The target is a bacterial MoaD/ThiS family protein.

Target sequence: MESKHMVRLELYGMARHLVGAGDMRVPVAPDATVGALLREAARLAPALVGVVLEADGTPIAPNYVLLDGRGTAALDDPVSDGDRPCLFVLASGG

Starting binder sequence: GDEEAEGILEKGFEVRERFGKLKSKVKDEKVKKYLEILYEDLNNYVALLERWVEKYKEKKSKKERERVFEAIERIIKEIQNLFNIGLKKVNN

This is the structural model for those sequences.
């Protein structure tokens, strides 16, 4: 496992319920993007796929990522091991 | 400003308190379990809101403060949404 960073991805709403935990540790390359992070999260936690994330990690609308202390993330935004990305899953009103 | 962000956090605490009171009065076991799930989510979002308000107060750049404040507004909006979903469930 060369040059992998462990990023703590926080999980909210349905994502939290599907995984059964408030976060997950995701190994990524040092130059990873939010998109790469979510792709790896989808691989590690298949329960998310088809419900909160696409198979390639793209959040299923209207879900999105908040970068702790920095705002709403684009998938191309860089992520580092000091970040705490939050997968924000909107409740369906109903 | 900082006072506005603190006001939003205080609103989040108030919504959580009101939801807790709503939940505690429900007798229907199915509805109560549903509200317990919503309440757990609400608590997690209030904790997130608190953390983001503290981060907002630490930012010095106008642009960074605007980005973080936008996220604060999204978080409080979802907190209010969870409360409204809970109200609809009780009233149905």
């Amino acid at each position: 496992m060369e040059s992998k960073h462990m990023v703590r991805l926080e999980l909210y709403g349905m994502a939290r319920h599907l995984v059964g935990a408030g976060d997950m540790r995701v190994p990524v390359a040092p130059d990873a993007t939010v998109g790469a992070l979510l792709r790896e999260a989808a691989r590690l936690a298949p329960a998310l796929v088809g419900v909160v994330l696409e198979a390639d990690g793209t959040p299923i609308a209207p879900n999105y990522v908040l970068l702790d202390g920095r705002g709403t993330a684009a998938l191309d935004d860089p992520v580092s091991d000091g970040d705490r990305p939050c997968l924000f899953v909107l409740a369906s009103g109903g | 400003g900082d006072e506005e962000a603190e006001g939003i956090l205080e609103k989040g605490f108030e919504v959580r308190e009101r939801f807790g009171k709503l939940k505690s009065k429900v007798k229907d076991e199915k509805v109560k379990k549903y509200l317990e799930i919503l309440y757990e989510d609400l608590n997690n979002y209030v904790a997130l809101l608190e953390r983001w308000v503290e981060k907002y107060k630490e930012k010095k750049s106008k642009k960074e403060r605007e980005r973080v404040f936008e996220a604060i507004e999204r978080i409080i909006k979802e907190i209010q949404n969870l409360f409204n979903i809970g109200l609809k469930k009780v009233n149905n």

Every structure and binding outcome described here is a computational prediction, not a measurement.

## Trial 1

Editing the binder with V68S+R74E+N81F lowers predicted affinity, so the starting design remains the current lead. On helix 3, S68 gives up valine's contacts with target G69 and R70, while E74 loses arginine's hydrogen bond to target T72 and only grazes Y64. F81 gains contact with target A91 and S92, and binder K55 and K59 form salt bridges to target D68, but these additions apparently cannot compensate.

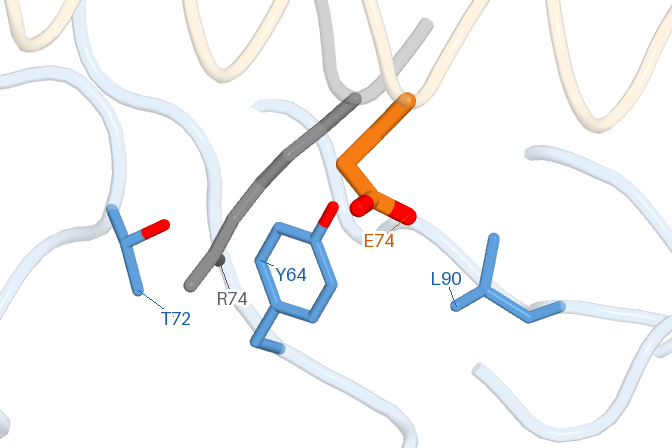
R74E near target Y64, T72 and L90, with the old side chain gray, the new one orange and target residues blue. Each close-up shows one of several predicted models, with close polar atoms joined by dashes; the text goes by what most predictions agree on, which may be fewer bonds.

## Trial 2

E54N leaves predicted affinity essentially unchanged and is not kept. Neither side chain at this helix 2 position makes lasting contact with the target, which probably explains why removing the charge matters little.

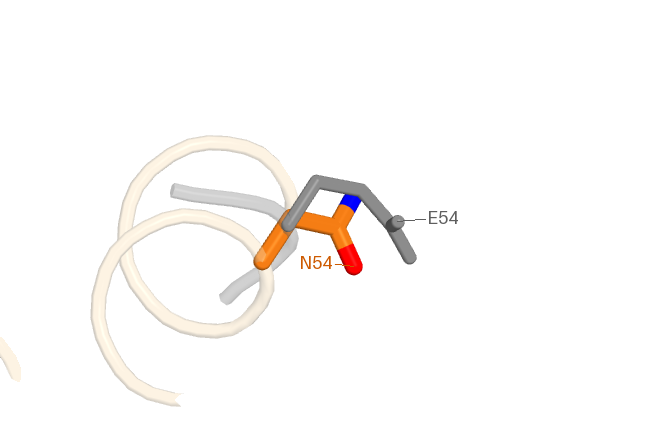
E54N, with no target residue near enough to draw.

## Trial 3

W52F brings a predicted gain and becomes the current lead. Tryptophan on helix 2 spans target L66 through G71 and hydrogen-bonds to D68. Phenylalanine touches only L66 and D68, while binder R51 newly rests against target D68. A compact aromatic ring may fit this strand more comfortably, even without the hydrogen bond.

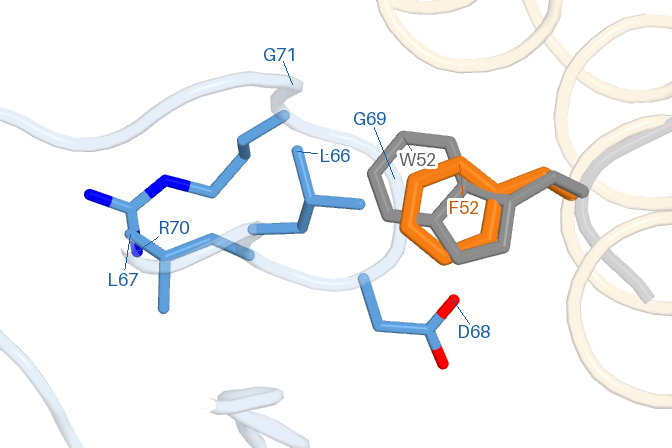
W52F beside target L66 through G71.

## Trial 4

Predicted affinity is lower with E40Q+I85N, and both edits are dropped. Neutral Q40 on helix 2 loses the salt bridge to target R16. On helix 3, isoleucine lies against target A91 and G93, whereas polar N85 only brushes A91. Either loss could be responsible.

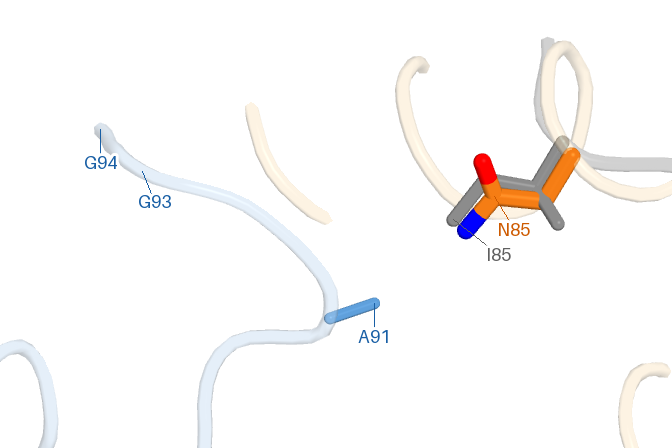
I85N near target A91, G93 and G94.

## Trial 5

N44D+R67A raises predicted affinity, and both edits join the current lead. D44 on helix 2 keeps asparagine's contact with target Y12 and adds a salt bridge to R16. A67 on helix 3 gives up a hydrogen bond to the target R70 backbone, while binder A71 settles against target G71. The new charge pair is a plausible cause, though neither edit is tested alone.

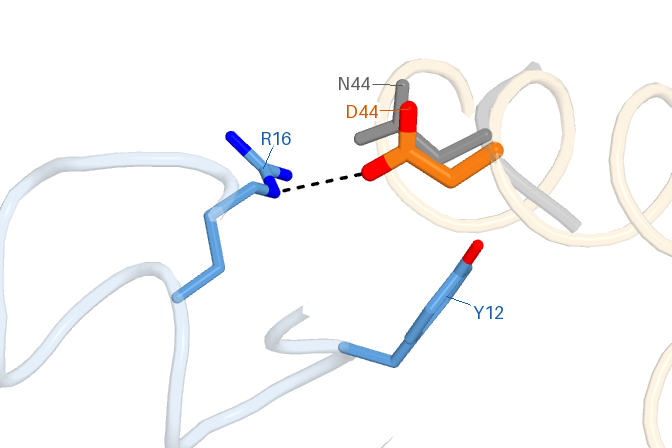
N44D with target Y12 and R16.

## Trial 6

A67G+A71V+K77G gives a large predicted loss and is discarded. V71 adds target L66 to alanine's contact with G71, but binder I75 loses L66, and binder R51 and F52 no longer press against target D68. Position 67 hardly meets the target before or after, and 77 has no stable contact. Valine may crowd its neighbors, or the two glycines may destabilize helix 3.

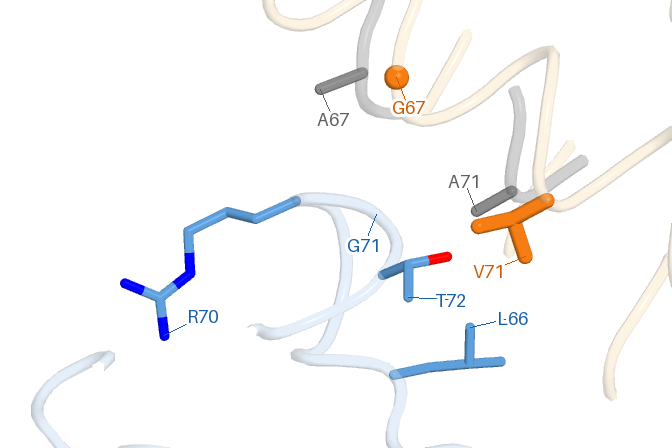
A71V and A67G near target L66, R70, G71 and T72.

## Trial 7

With I75Y, predicted affinity is much lower, and the current lead stands. Isoleucine on helix 3 sits against the hydrophobic target residues L66 and F88. The variant cannot be placed reliably on the target, so its contacts are unknown, but tyrosine is probably too bulky here.

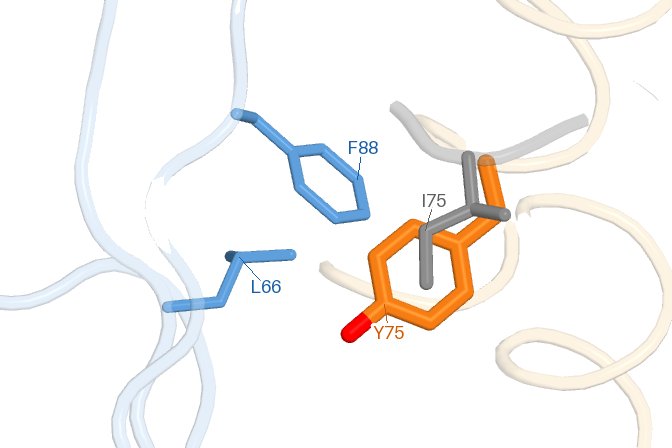
I75Y with target L66 and F88.

## Trial 8

D41T+I75L+I85K causes a large predicted loss and is set aside. On helix 2, T41 trades aspartate's salt bridge to target R16 and hydrogen bond to H17 for a contact with G13. L75 still meets target L66 and F88, while K85 keeps target A91 but loses G93. Binder E78 also comes away from target F88. The missing polar bonds may matter most, but the edits cannot be separated.

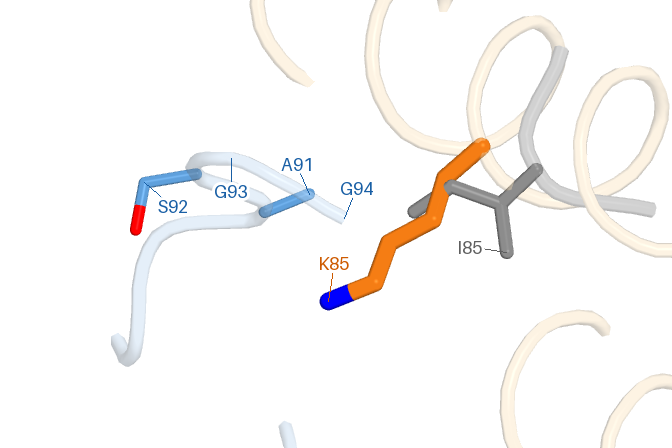
I85K beside target A91 through G94.

## Trial 9

V68Y lowers predicted affinity, so valine stays. Tyrosine exchanges contact with target R70 for D68 and hydrogen-bonds to the G69 backbone. Meanwhile, binder R51 loses its salt bridge to target D68, and binder F52 loses target L66. The larger ring seems to make its contacts at the expense of more useful ones.

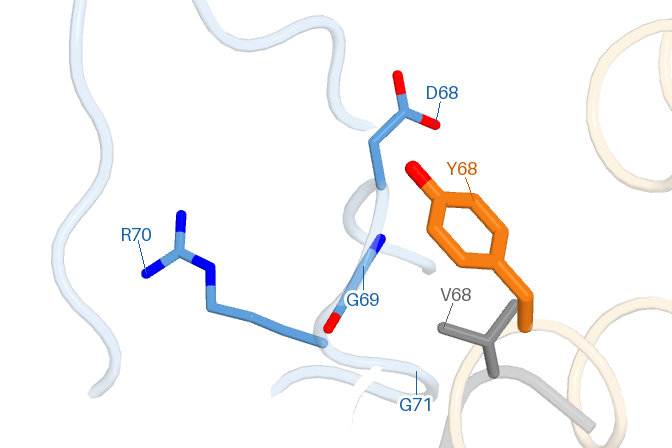
V68Y beside target D68 through G71.

## Trial 10

Predicted affinity is far lower for L48G+A71R, which is not carried forward. In the current lead, L48 on helix 2 covers target Y12 and F88, and A71 sits close to target G71. No dependable binding arrangement emerges for the variant. Glycine removes a hydrophobic side chain and arginine may not fit where alanine does, so either could disrupt the interface.

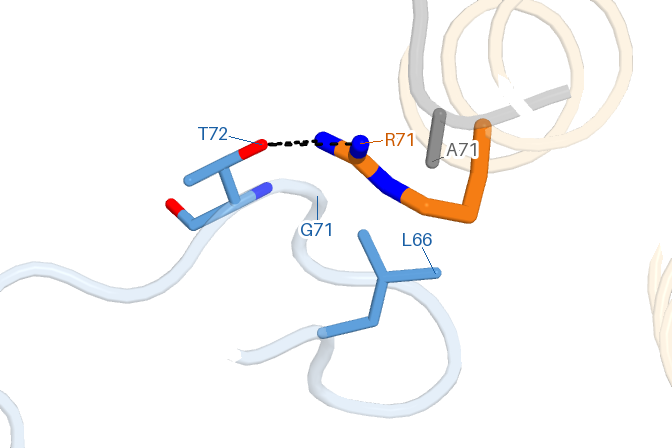
A71R near target L66, G71 and T72.

## Trial 11

D41H+Y45V+R51I produces a large predicted loss and is dropped. In the current lead's helix 2, D41 bonds to target R16 and H17, Y45 contacts target Y12, F88 and the V89 backbone, and R51 pairs with target E10 and D68. The variant's placement is too uncertain to read contacts from, but removing two charges and an aromatic ring together probably leaves too little to hold it.

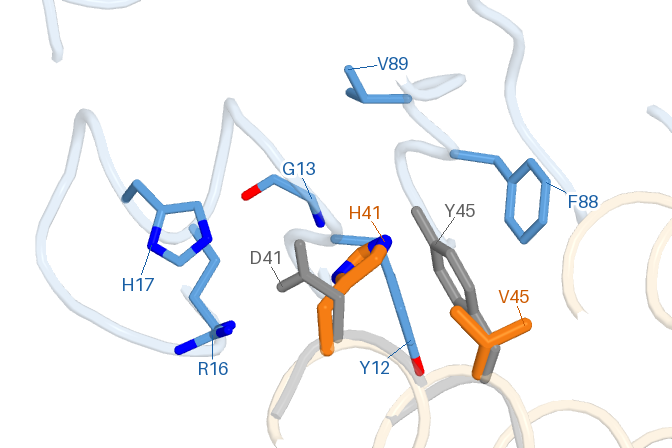
D41H and Y45V laid onto the earlier design's pose, near target Y12, G13, R16, H17, F88 and V89.

## Trial 12

I75V results in a predicted loss, and isoleucine is retained. Valine, one carbon smaller, still touches target F88 but no longer reaches L66. Together with I75Y, this suggests a narrow size preference.

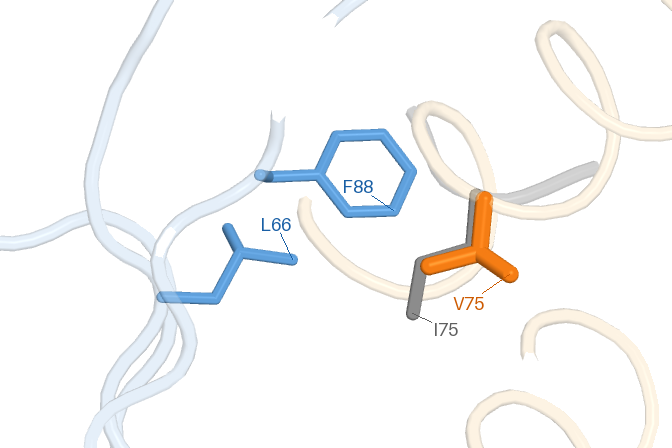
I75V with target L66 and F88.

## Trial 13

Predicted affinity is higher with L42A+K55Q, which becomes the current lead. On helix 2, lysine lies against target D68 and G69, whereas glutamine hydrogen-bonds to both D68 and the G69 backbone. Binder N81 gains a hydrogen bond to the target A91 backbone, while binder R74 loses its bond to target T72. Glutamine's bonds may explain the gain, although position 42, without stable target contact in either form, could act indirectly.

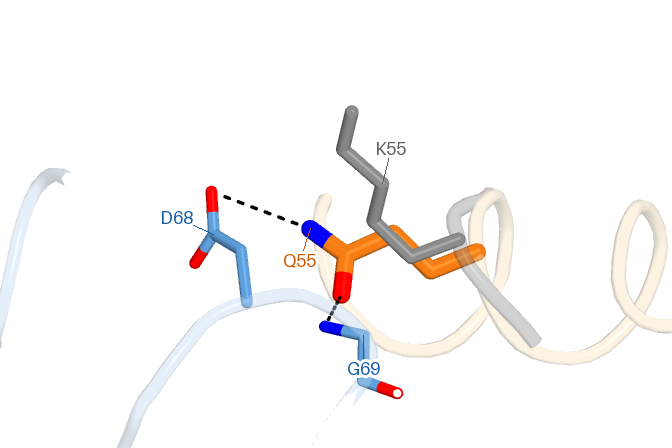
K55Q with target D68 and G69.

## Trial 14

E10K+Y45M+K59L yields a predicted gain, and all three edits are kept. M45 preserves contact with target Y12 and F88 but lacks tyrosine's hydrogen bond to the V89 backbone. Binder position 10 on helix 1 stays out of contact, and loop position 59 now only skims target G69. Elsewhere, binder D41 reaches target G13, and binder R51 and R74 hydrogen-bond to the target R84 backbone and T72, respectively. Flexible methionine may let the helices seat better, but the edited residues' own contacts do not explain the gain.

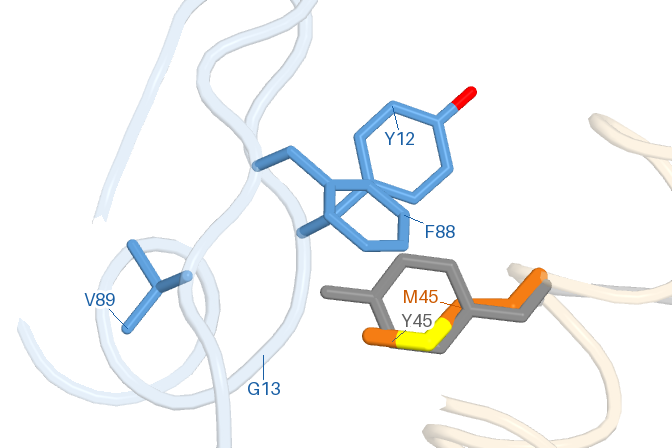
Y45M near target Y12, G13, F88 and V89.

## Trial 15

A67L+E78R+L82Q makes predicted affinity much lower, leaving the current lead in place. Positions 67 and 82 remain marginal contacts on helix 3. R78 keeps target F88 and L90 and lies against A91, but its backbone hydrogen bond moves from target A91 to V89. Binder I37, D41 and M45 lose target H17, G13 and Y12, respectively, although D41 regains its salt bridge to target R16. The edits may therefore disturb how helix 2 sits.

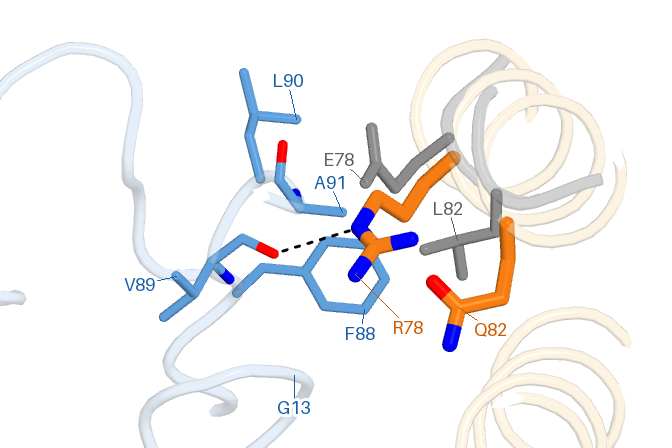
E78R and L82Q near target G13 and F88 through A91.

## Trial 16

A large predicted loss follows F52M+R74H+I85T, and none of the edits is kept. M52 loses the ring's contacts with target L66 and L67 and scarcely reaches D68. H74 drops the hydrogen bond to target T72 and most contact with Y64, while T85 loses target G93. Thinning three separate patches at once likely explains the size of the loss.

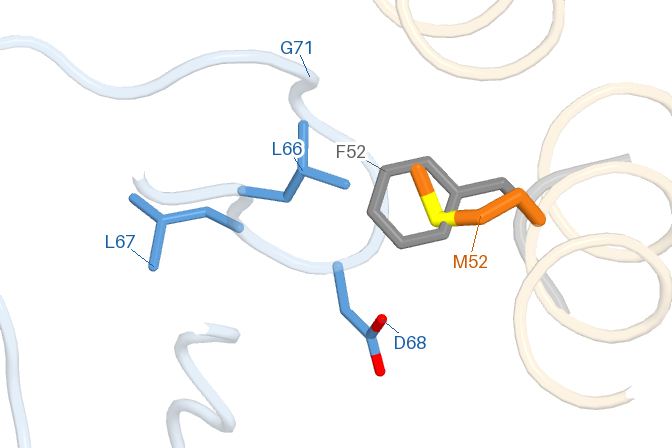
F52M near target L66, L67, D68 and G71.

## Final design and target preferences

The best design overall carries E10K+L42A+N44D+Y45M+W52F+K55Q+K59L+R67A, and its predicted affinity is much higher than that of the starting binder.

Final binder sequence: GDEEAEGILKKGFEVRERFGKLKSKVKDEKVKKYLEILYEDANDMVALLERFVEQYKELKSKKEREAVFEAIERIIKEIQNLFNIGLKKVNN

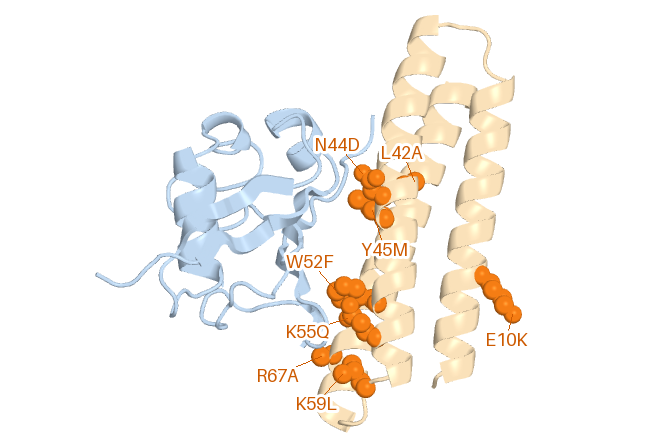
The final complex, with the target pale blue, the binder pale orange and side chains that differ from the start as orange spheres.

The predictions favor a closely fitted hydrophobic center on binder helices 2 and 3. M45 and L48 cover target Y12 and F88, I75 spans target L66 and F88, and F52 lies along target L66 to D68. Single edits give the clearest evidence: phenylalanine over tryptophan at 52, valine over tyrosine at 68, and isoleucine over valine or tyrosine at 75.

Around that center, the predictions favor complementary polar groups, though this evidence comes from combined edits. Acidic binder residues 40, 41 and 44 face target R16 and H17, R51 pairs with target E10 and D68, and Q55 bonds to target D68 and G69. Along helix 3, R74 meets target Y64 and T72, E78 meets target F88, L90 and the A91 backbone, and nonpolar I85 rests on target G93.

The predictions argue against removing those charges, putting glycine in the interface helices, making position 85 polar, or adding bulk at 68 and 71, where a new contact can come at the cost of existing ones.